Mutations in a minibinder against a bacterial glutamine amidotransferase domain-containing protein

Target, a glutamine amidotransferase domain-containing protein: MKRFYESRIPGPESRHLIVIQNDPEVPAGTYAGYLMEEGVPFRIVKPFAGEELPHSAELSAVIVLGGAMGVHDTERYPFLSDIKAFIRDVVGECIPFLGICLGGQLLADALGARVTADSGFGEKGTLPVTLTPEGTTDPLFTGIDREFITFQWHNDSFEVPAGGVRLAESKACPNQAFRCGKNAWGLQFHPEVDRTIVDVWARWTEATSPRADQFLASFTRAEESYRIASRRLLANFLRIARLA

Starting binder: MSRRERLEREVDANAKRGNRNWAEYKFRDLKFQYRTAKDPEKKEELFEEMLDFLEFILEEARKR

A model of the two together, with the target as the first chain:
Amino acid sequence: MKRFYESRIPGPESRHLIVIQNDPEVPAGTYAGYLMEEGVPFRIVKPFAGEELPHSAELSAVIVLGGAMGVHDTERYPFLSDIKAFIRDVVGECIPFLGICLGGQLLADALGARVTADSGFGEKGTLPVTLTPEGTTDPLFTGIDREFITFQWHNDSFEVPAGGVRLAESKACPNQAFRCGKNAWGLQFHPEVDRTIVDVWARWTEATSPRADQFLASFTRAEESYRIASRRLLANFLRIARLA
Amino acid sequence: MSRRERLEREVDANAKRGNRNWAEYKFRDLKFQYRTAKDPEKKEELFEEMLDFLEFILEEARKR
């Protein structure tokens, strides 16, 4: 197979996939690498550093990454209010949207669903997620096994917005994925990490640092299965967005 | 656009938004990229960028 989309440095006006990074320590990870390999032009926007959100009319698709803040922490993180307004515009214009962890929670909150801080459904580690019946037929999960391995790093959880469809669950957390409308998805899990990110996050706090080697070892053991499902999910999203 | 010109625009943008912690977040962003970079040349480039950023911040502090 030849690289059909051999990369060229895209100009600002040719980049219509926007990746919003909410947190310095939660980057696009493997997803940036996959986008580059597929030759998909994209731009990472960092509102925490004062970068402006583009007008939704300029976009073909949006990915919103995770972060350590809660959806209601708008006094401490004023840019979260801007992001919620942006999400409403993107979803209202039916622009394909994928929210990861905090990004999924921001989608849920922007659409009027409850997001509970420190919900009792928290998860940390390399863990399975199971698709609901609706998830098994959803275009985002095409070619992904009904039960697949992914990475969890959350304390907060979301409810599914009114009119939305619940697509996935885990043993500890009933709402792992949802879709609103045709093409807006929220995920609780992290499909975008690699071993370096897992290692850094596991050493982030005194609560997790004593087990950092265990978190990294369990991720490493499952990494091939993790990458297959996680890369397929991105490929599906790009196909939905007509970017691949 | 030069690195300094970009930083000057960020100062203006963050002042307009009342984002009082932007310099901390910018530094944390460079630091995380540095800690996770695998390519030695990229890692060295990030280190130099961190030093340039700190110098910029010290200059801004002298103005105010």

All structures and effects were computed, not measured, with each effect inferred by comparing predicted interfaces.

(1) The first candidate changed K to Y at position 26 of the starting binder, which served as the initial reference. K26, in the binder's second helix, had no lasting contact with the target. Predicted affinity fell, and the mutation was dropped. The model could not place the candidate reliably on the target, and the contacts offered no explanation.

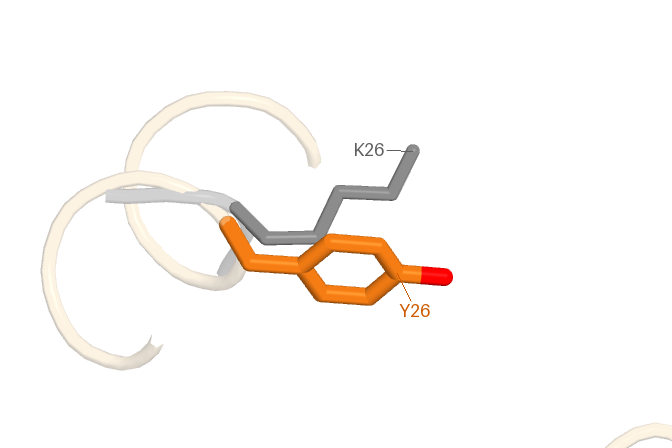
K to Y at binder position 26, with no target residue near enough to draw; close-ups show old side chains in gray, new ones in orange and target residues in blue. Only one of the repeated predictions is pictured each time, with dashes for its possible hydrogen bonds; a bond that most other predictions lack is treated as absent in the text.

(2) N was mutated to A at position 21, near the start of the second helix, where it made no consistent target contact. This candidate was less likely to bind, by the model, and was set aside. Its placement was uncertain, and the cause of the decline remained unclear.

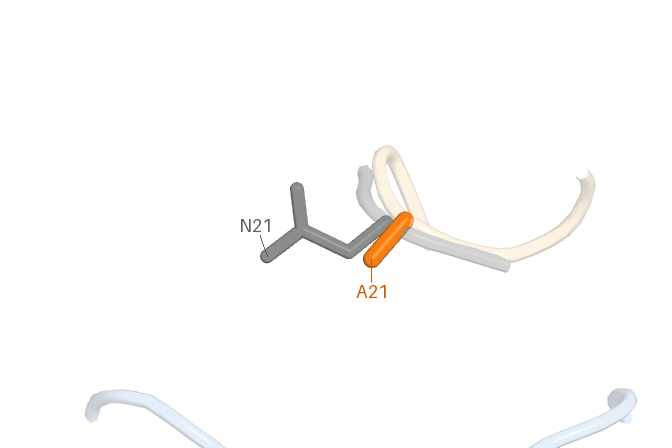
N to A at binder position 21, with no target residue within drawing range.

(3) This candidate combined R to F at position 17, N to M at 19, D to L at 29 and K to S at 38. R17, in the first helix, and N19, in the following loop, had hydrogen-bonded to the backbone of target E51 and F48, respectively. D29, in the second helix, had rested against target P24, K46 and F48 and formed a salt bridge with K46, while the loop residue K38 only grazed target T196. Computed binding went down, so the reference stayed. No dependable binding geometry emerged. Replacing polar contacts with nonpolar side chains may have been costly, but no single mutation could be blamed.

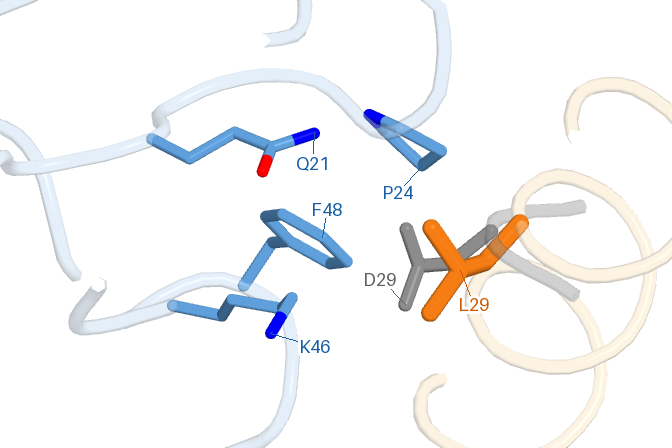
D to L at binder position 29, with target Q21, P24, K46 and F48.

(4) The mutations were E to M at position 10 and R to Y at 17 in the first helix, with R to N at 28 and T to N at 36 in the second. E10 had brushed target A49, R17 had bonded to the backbone of target E51, and T36 had lain against target T196. R28 had contacted target P24 and E25, pairing with the charge of E25. Predicted affinity fell sharply, and none was kept. The complex was poorly defined. Asparagine is shorter than arginine and neutral, so losing the salt bridge at 28 was one plausible contributor.

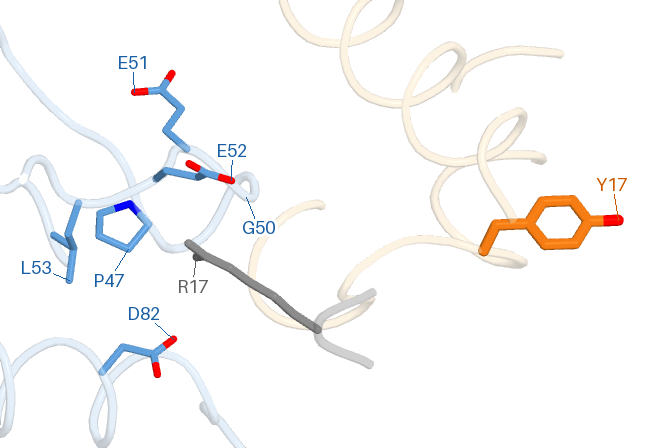
R to Y at binder position 17, overlaid on the reference pose, with target P47, G50, E51, E52, L53 and D82.

(5) Here N became L at position 14, N became V at 19, W became M at 22 and D became Y at 29. N14, in the first helix, had hydrogen-bonded to the backbone of target A49 and G50, and N19 to that of target F48. W22, in the second helix, had skimmed target F48, and D29 had held the salt bridge to target K46. The model rated this candidate much less likely to bind, and it was discarded. No reliable arrangement was found. Leucine and valine side chains cannot hydrogen-bond and tyrosine lacks the negative charge, so several losses may have added up.

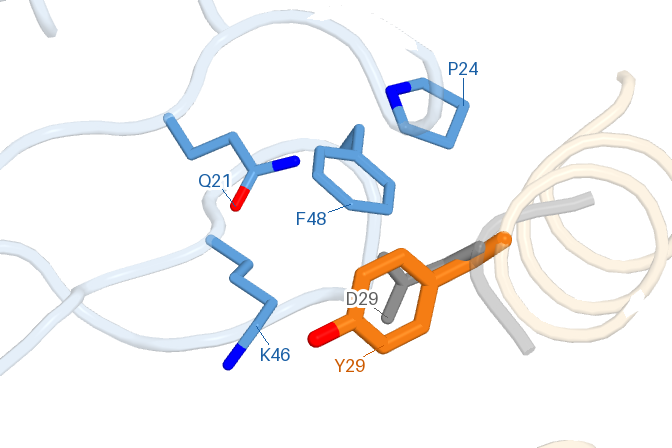
D to Y at binder position 29, with target Q21, P24, K46 and F48.

(6) A was changed to P at position 23, early in the second helix and without a persistent target contact. Computed binding went up, and this candidate became the reference. P23 also stayed off the target, but the hydrogen bond from binder N19 moved from the backbone of target F48 to that of P47. Proline is often tolerated in the first turn of a helix, and its rigidity may have helped position the adjoining loop.

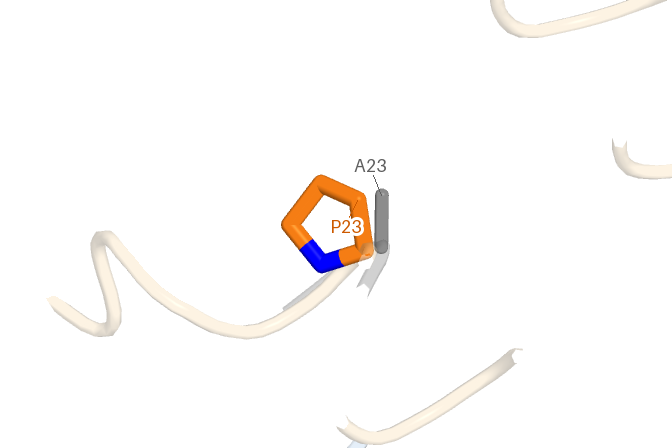
A to P at binder position 23, with no target residue close enough to show.

(7) The candidate carried N to Y at position 19, N to A at 21, Y to M at 25 and F to Y at 32. N19 had bonded to the backbone of target P47, and N21 had lightly touched target R76. In the second helix, Y25 had sat against target P24, F48 and Y77, hydrogen-bonding to Y77, and F32 against target E25, P27 and V200. Predicted affinity rose, and all four mutations entered the reference. Y19 bonded to the backbone of target F48 and nestled against F48, P78 and F79. A21 grazed target R76 and Y77, while M25 and Y32 retained their predecessors' packing partners. Binder W22 gained packing and a backbone hydrogen bond at target A49, whereas N14 lost its hydrogen bonds and R28 its packing on target E25. The new ring on a hydrophobic patch was a plausible source of the gain, though this candidate did not isolate it. Alanine at 21, unfavorable alone in the starting binder, was accommodated here.

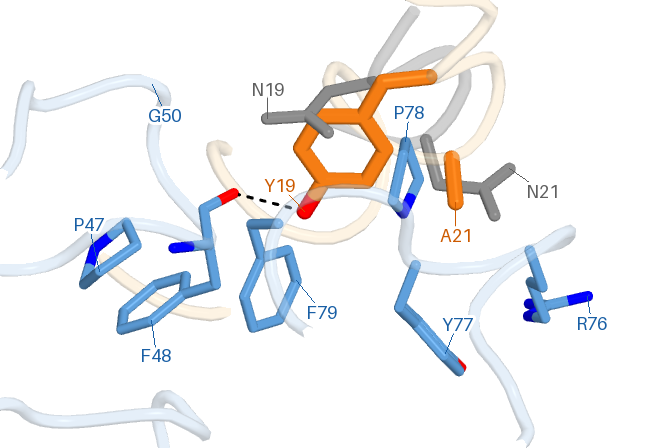
N to Y at binder position 19 and N to A at 21, with target P47, F48, G50, R76, Y77, P78 and F79.

(8) R to L at position 17 was combined with M to E at 25, D to V at 29 and Q to F at 33. In the current reference, R17 formed a salt bridge with target D82, M25 lay on target P24, F48 and Y77, and D29 paired with target K46, which Q33 of the second helix just reached. Computed binding went down steeply, leaving the reference unchanged. The candidate had no well-defined position on the target. Removing salt bridges and putting a charge on a hydrophobic surface could each have contributed.

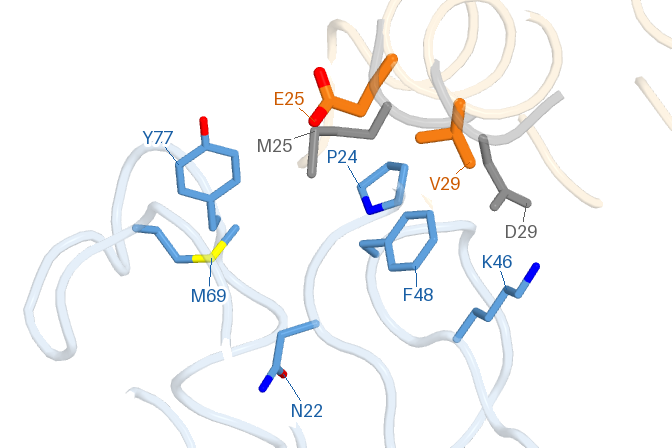
M to E at binder position 25 and D to V at 29, overlaid on the reference pose, with target N22, P24, K46, F48, M69 and Y77.

(9) R was mutated to W at position 17, the partner of target D82. By the model, the candidate was less likely to bind, and arginine was retained. W17 settled against target P78 and F79, but this packing apparently did not make up for the lost salt bridge.

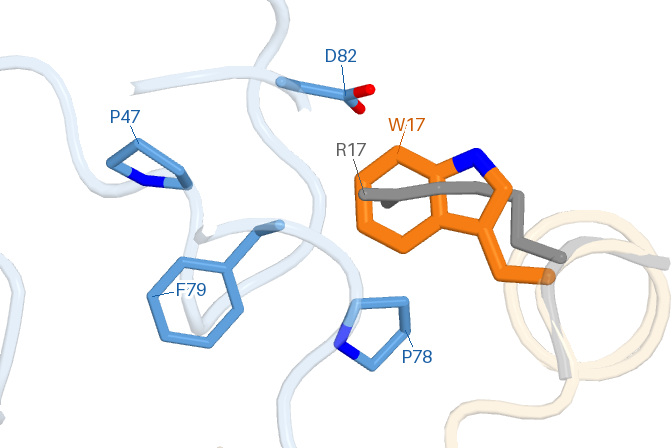
R to W at binder position 17, with target P47, P78, F79 and D82.

(10) The second helix received E to D at position 24 and K to N at 26. E24 had formed a salt bridge with target R76, and K26 had marginal contact with target A49. A large fall in predicted affinity followed, and both were rejected. N26 hydrogen-bonded to the backbone of target F48, but D24 made no lasting contact, and binder R17 lost its pairing with target D82. Aspartate may have been too short to reach target R76, although the two mutations were not separated.

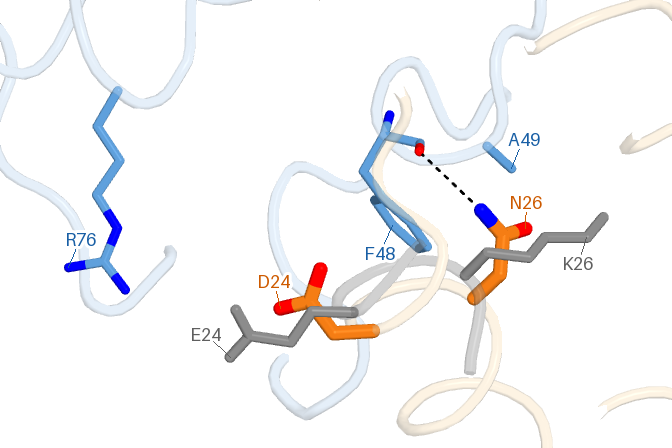
K to N at binder position 26 and E to D at 24, with target F48, A49 and R76.

(11) This candidate changed W to F at position 22 and Y to S at 32. W22 had packed against target A49 and bonded to its backbone, and Y32 had covered target E25, P27 and V200. The model judged it more likely to bind, making it the new reference. F22 kept the packing without the hydrogen bond, while S32 gave up the ring's contacts and bonded to the backbone of target P24. A large ring at 32 thus seemed dispensable, but neither mutation could be credited alone.

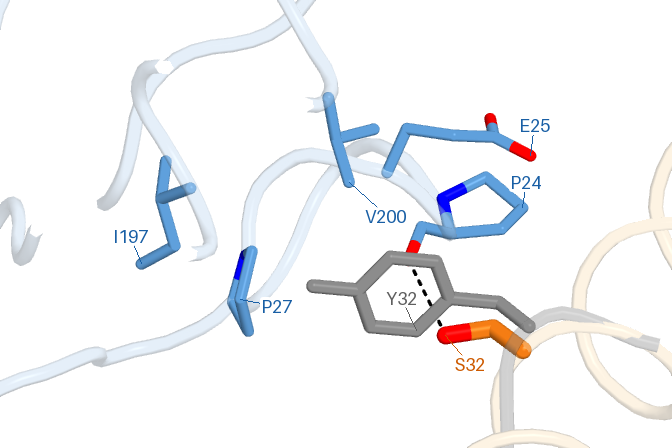
Y to S at binder position 32, with target P24, E25, P27, I197 and V200.

(12) Y reverted to N at position 19, together with A to G at 21. Y19 had lain against target F48, P78 and F79 and bonded to the F48 backbone, while A21 now rested on target R76. Computed binding went down markedly, and the reference was kept. The model gave no trustworthy placement. Both mutations removed packing surface, and glycine may also have loosened the helix.

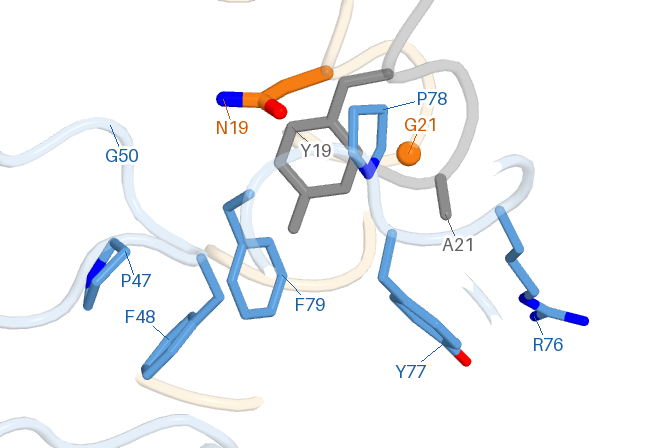
Y to N at binder position 19 and A to G at 21, with target P47, F48, G50, R76, Y77, P78 and F79.

(13) Y to N at position 19 was then made alone, replacing the ring that met target F48, P78 and F79. Predicted affinity fell substantially, so tyrosine stayed. N19 preserved the hydrogen bond to the backbone of target F48 but not the packing. Binder A21 also lost its packing on target R76, while R28 regained packing on target E25. Because the hydrogen bond survived, the value of tyrosine probably lay in its ring.

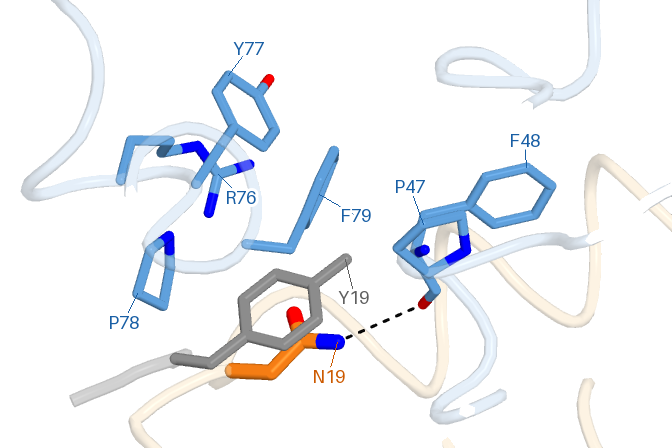
Y to N at binder position 19, with target P47, F48, R76, Y77, P78 and F79.

(14) N was lengthened to Q at position 14, which by now only brushed target G50. Computed binding went up, and the candidate replaced the reference. Q14 touched target G50 just as lightly, so the contacts did not account for the gain. Glutamine's greater preference for helices may have played a part.

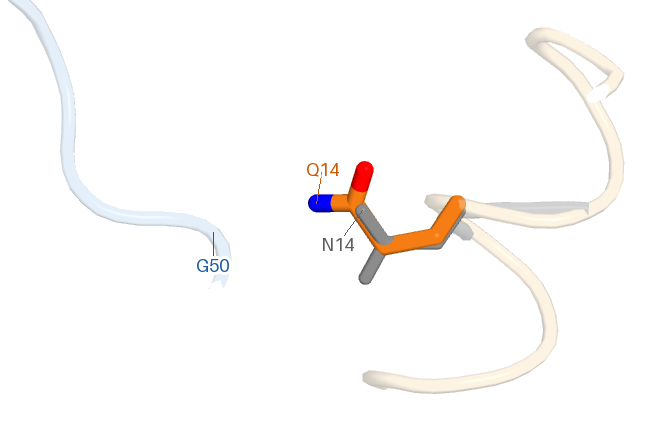
N to Q at binder position 14, with target G50.

(15) The mutations were E to D at position 10, E to Q at 24, K to E at 26 and D to Y at 29. E10 and K26 had grazed target A49, while E24 and D29 had formed salt bridges with target R76 and K46, respectively. The candidate was far less likely to bind, by the model, and was not adopted. Its position on the target was unresolved. Neutralizing both acidic partners was a likely cause, though the other mutations may have contributed.

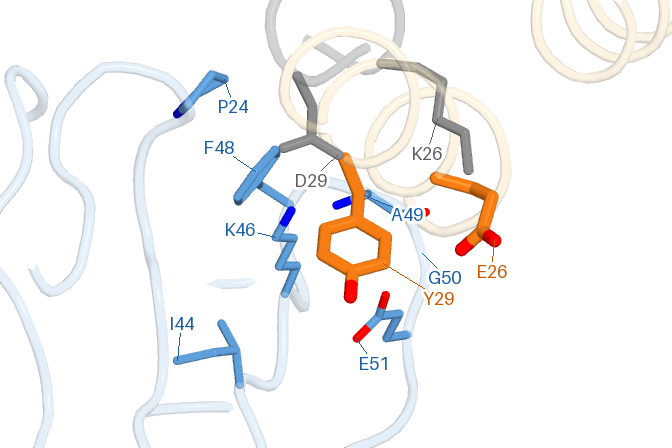
D to Y at binder position 29 and K to E at 26, overlaid on the reference pose, with target P24, I44, K46, F48, A49, G50 and E51.

Candidate 14 was the best overall, with a confidently modelled interface and much higher predicted affinity than the starting binder. It differed from the start by Q14, Y19, A21, F22, P23, M25 and S32.

Final binder: MSRRERLEREVDAQAKRGYRAFPEMKFRDLKSQYRTAKDPEKKEELFEEMLDFLEFILEEARKR

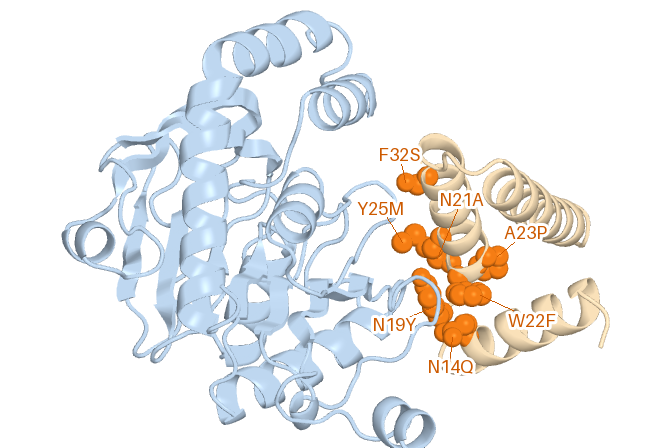
The final complex, with the target in pale blue, the binder in pale orange and side chains that differ from the start as orange spheres.

The predictions favored a binder that covered the target's hydrophobic loop surface and matched the charges around it. The clearest preferences, each tested by a single mutation, were for an aromatic ring at binder position 19, against target F48, P78 and F79, and for arginine at 17, opposite target D82. Further packing came from a small A21 on target Y77, an aromatic F22 on target A49 and a nonpolar M25 on target F48 and Y77. Binder E24 paired with target R76, R28 with target D23 and E25, and D29 with target K46, although these positions were only mutated alongside others. Away from the main contacts, the model favored proline at 23 and glutamine at 14, and accepted serine at 32. It disfavored removing the ring at 19, and every candidate that shortened or neutralized a salt-bridging side chain, or replaced K26, had lower predicted affinity.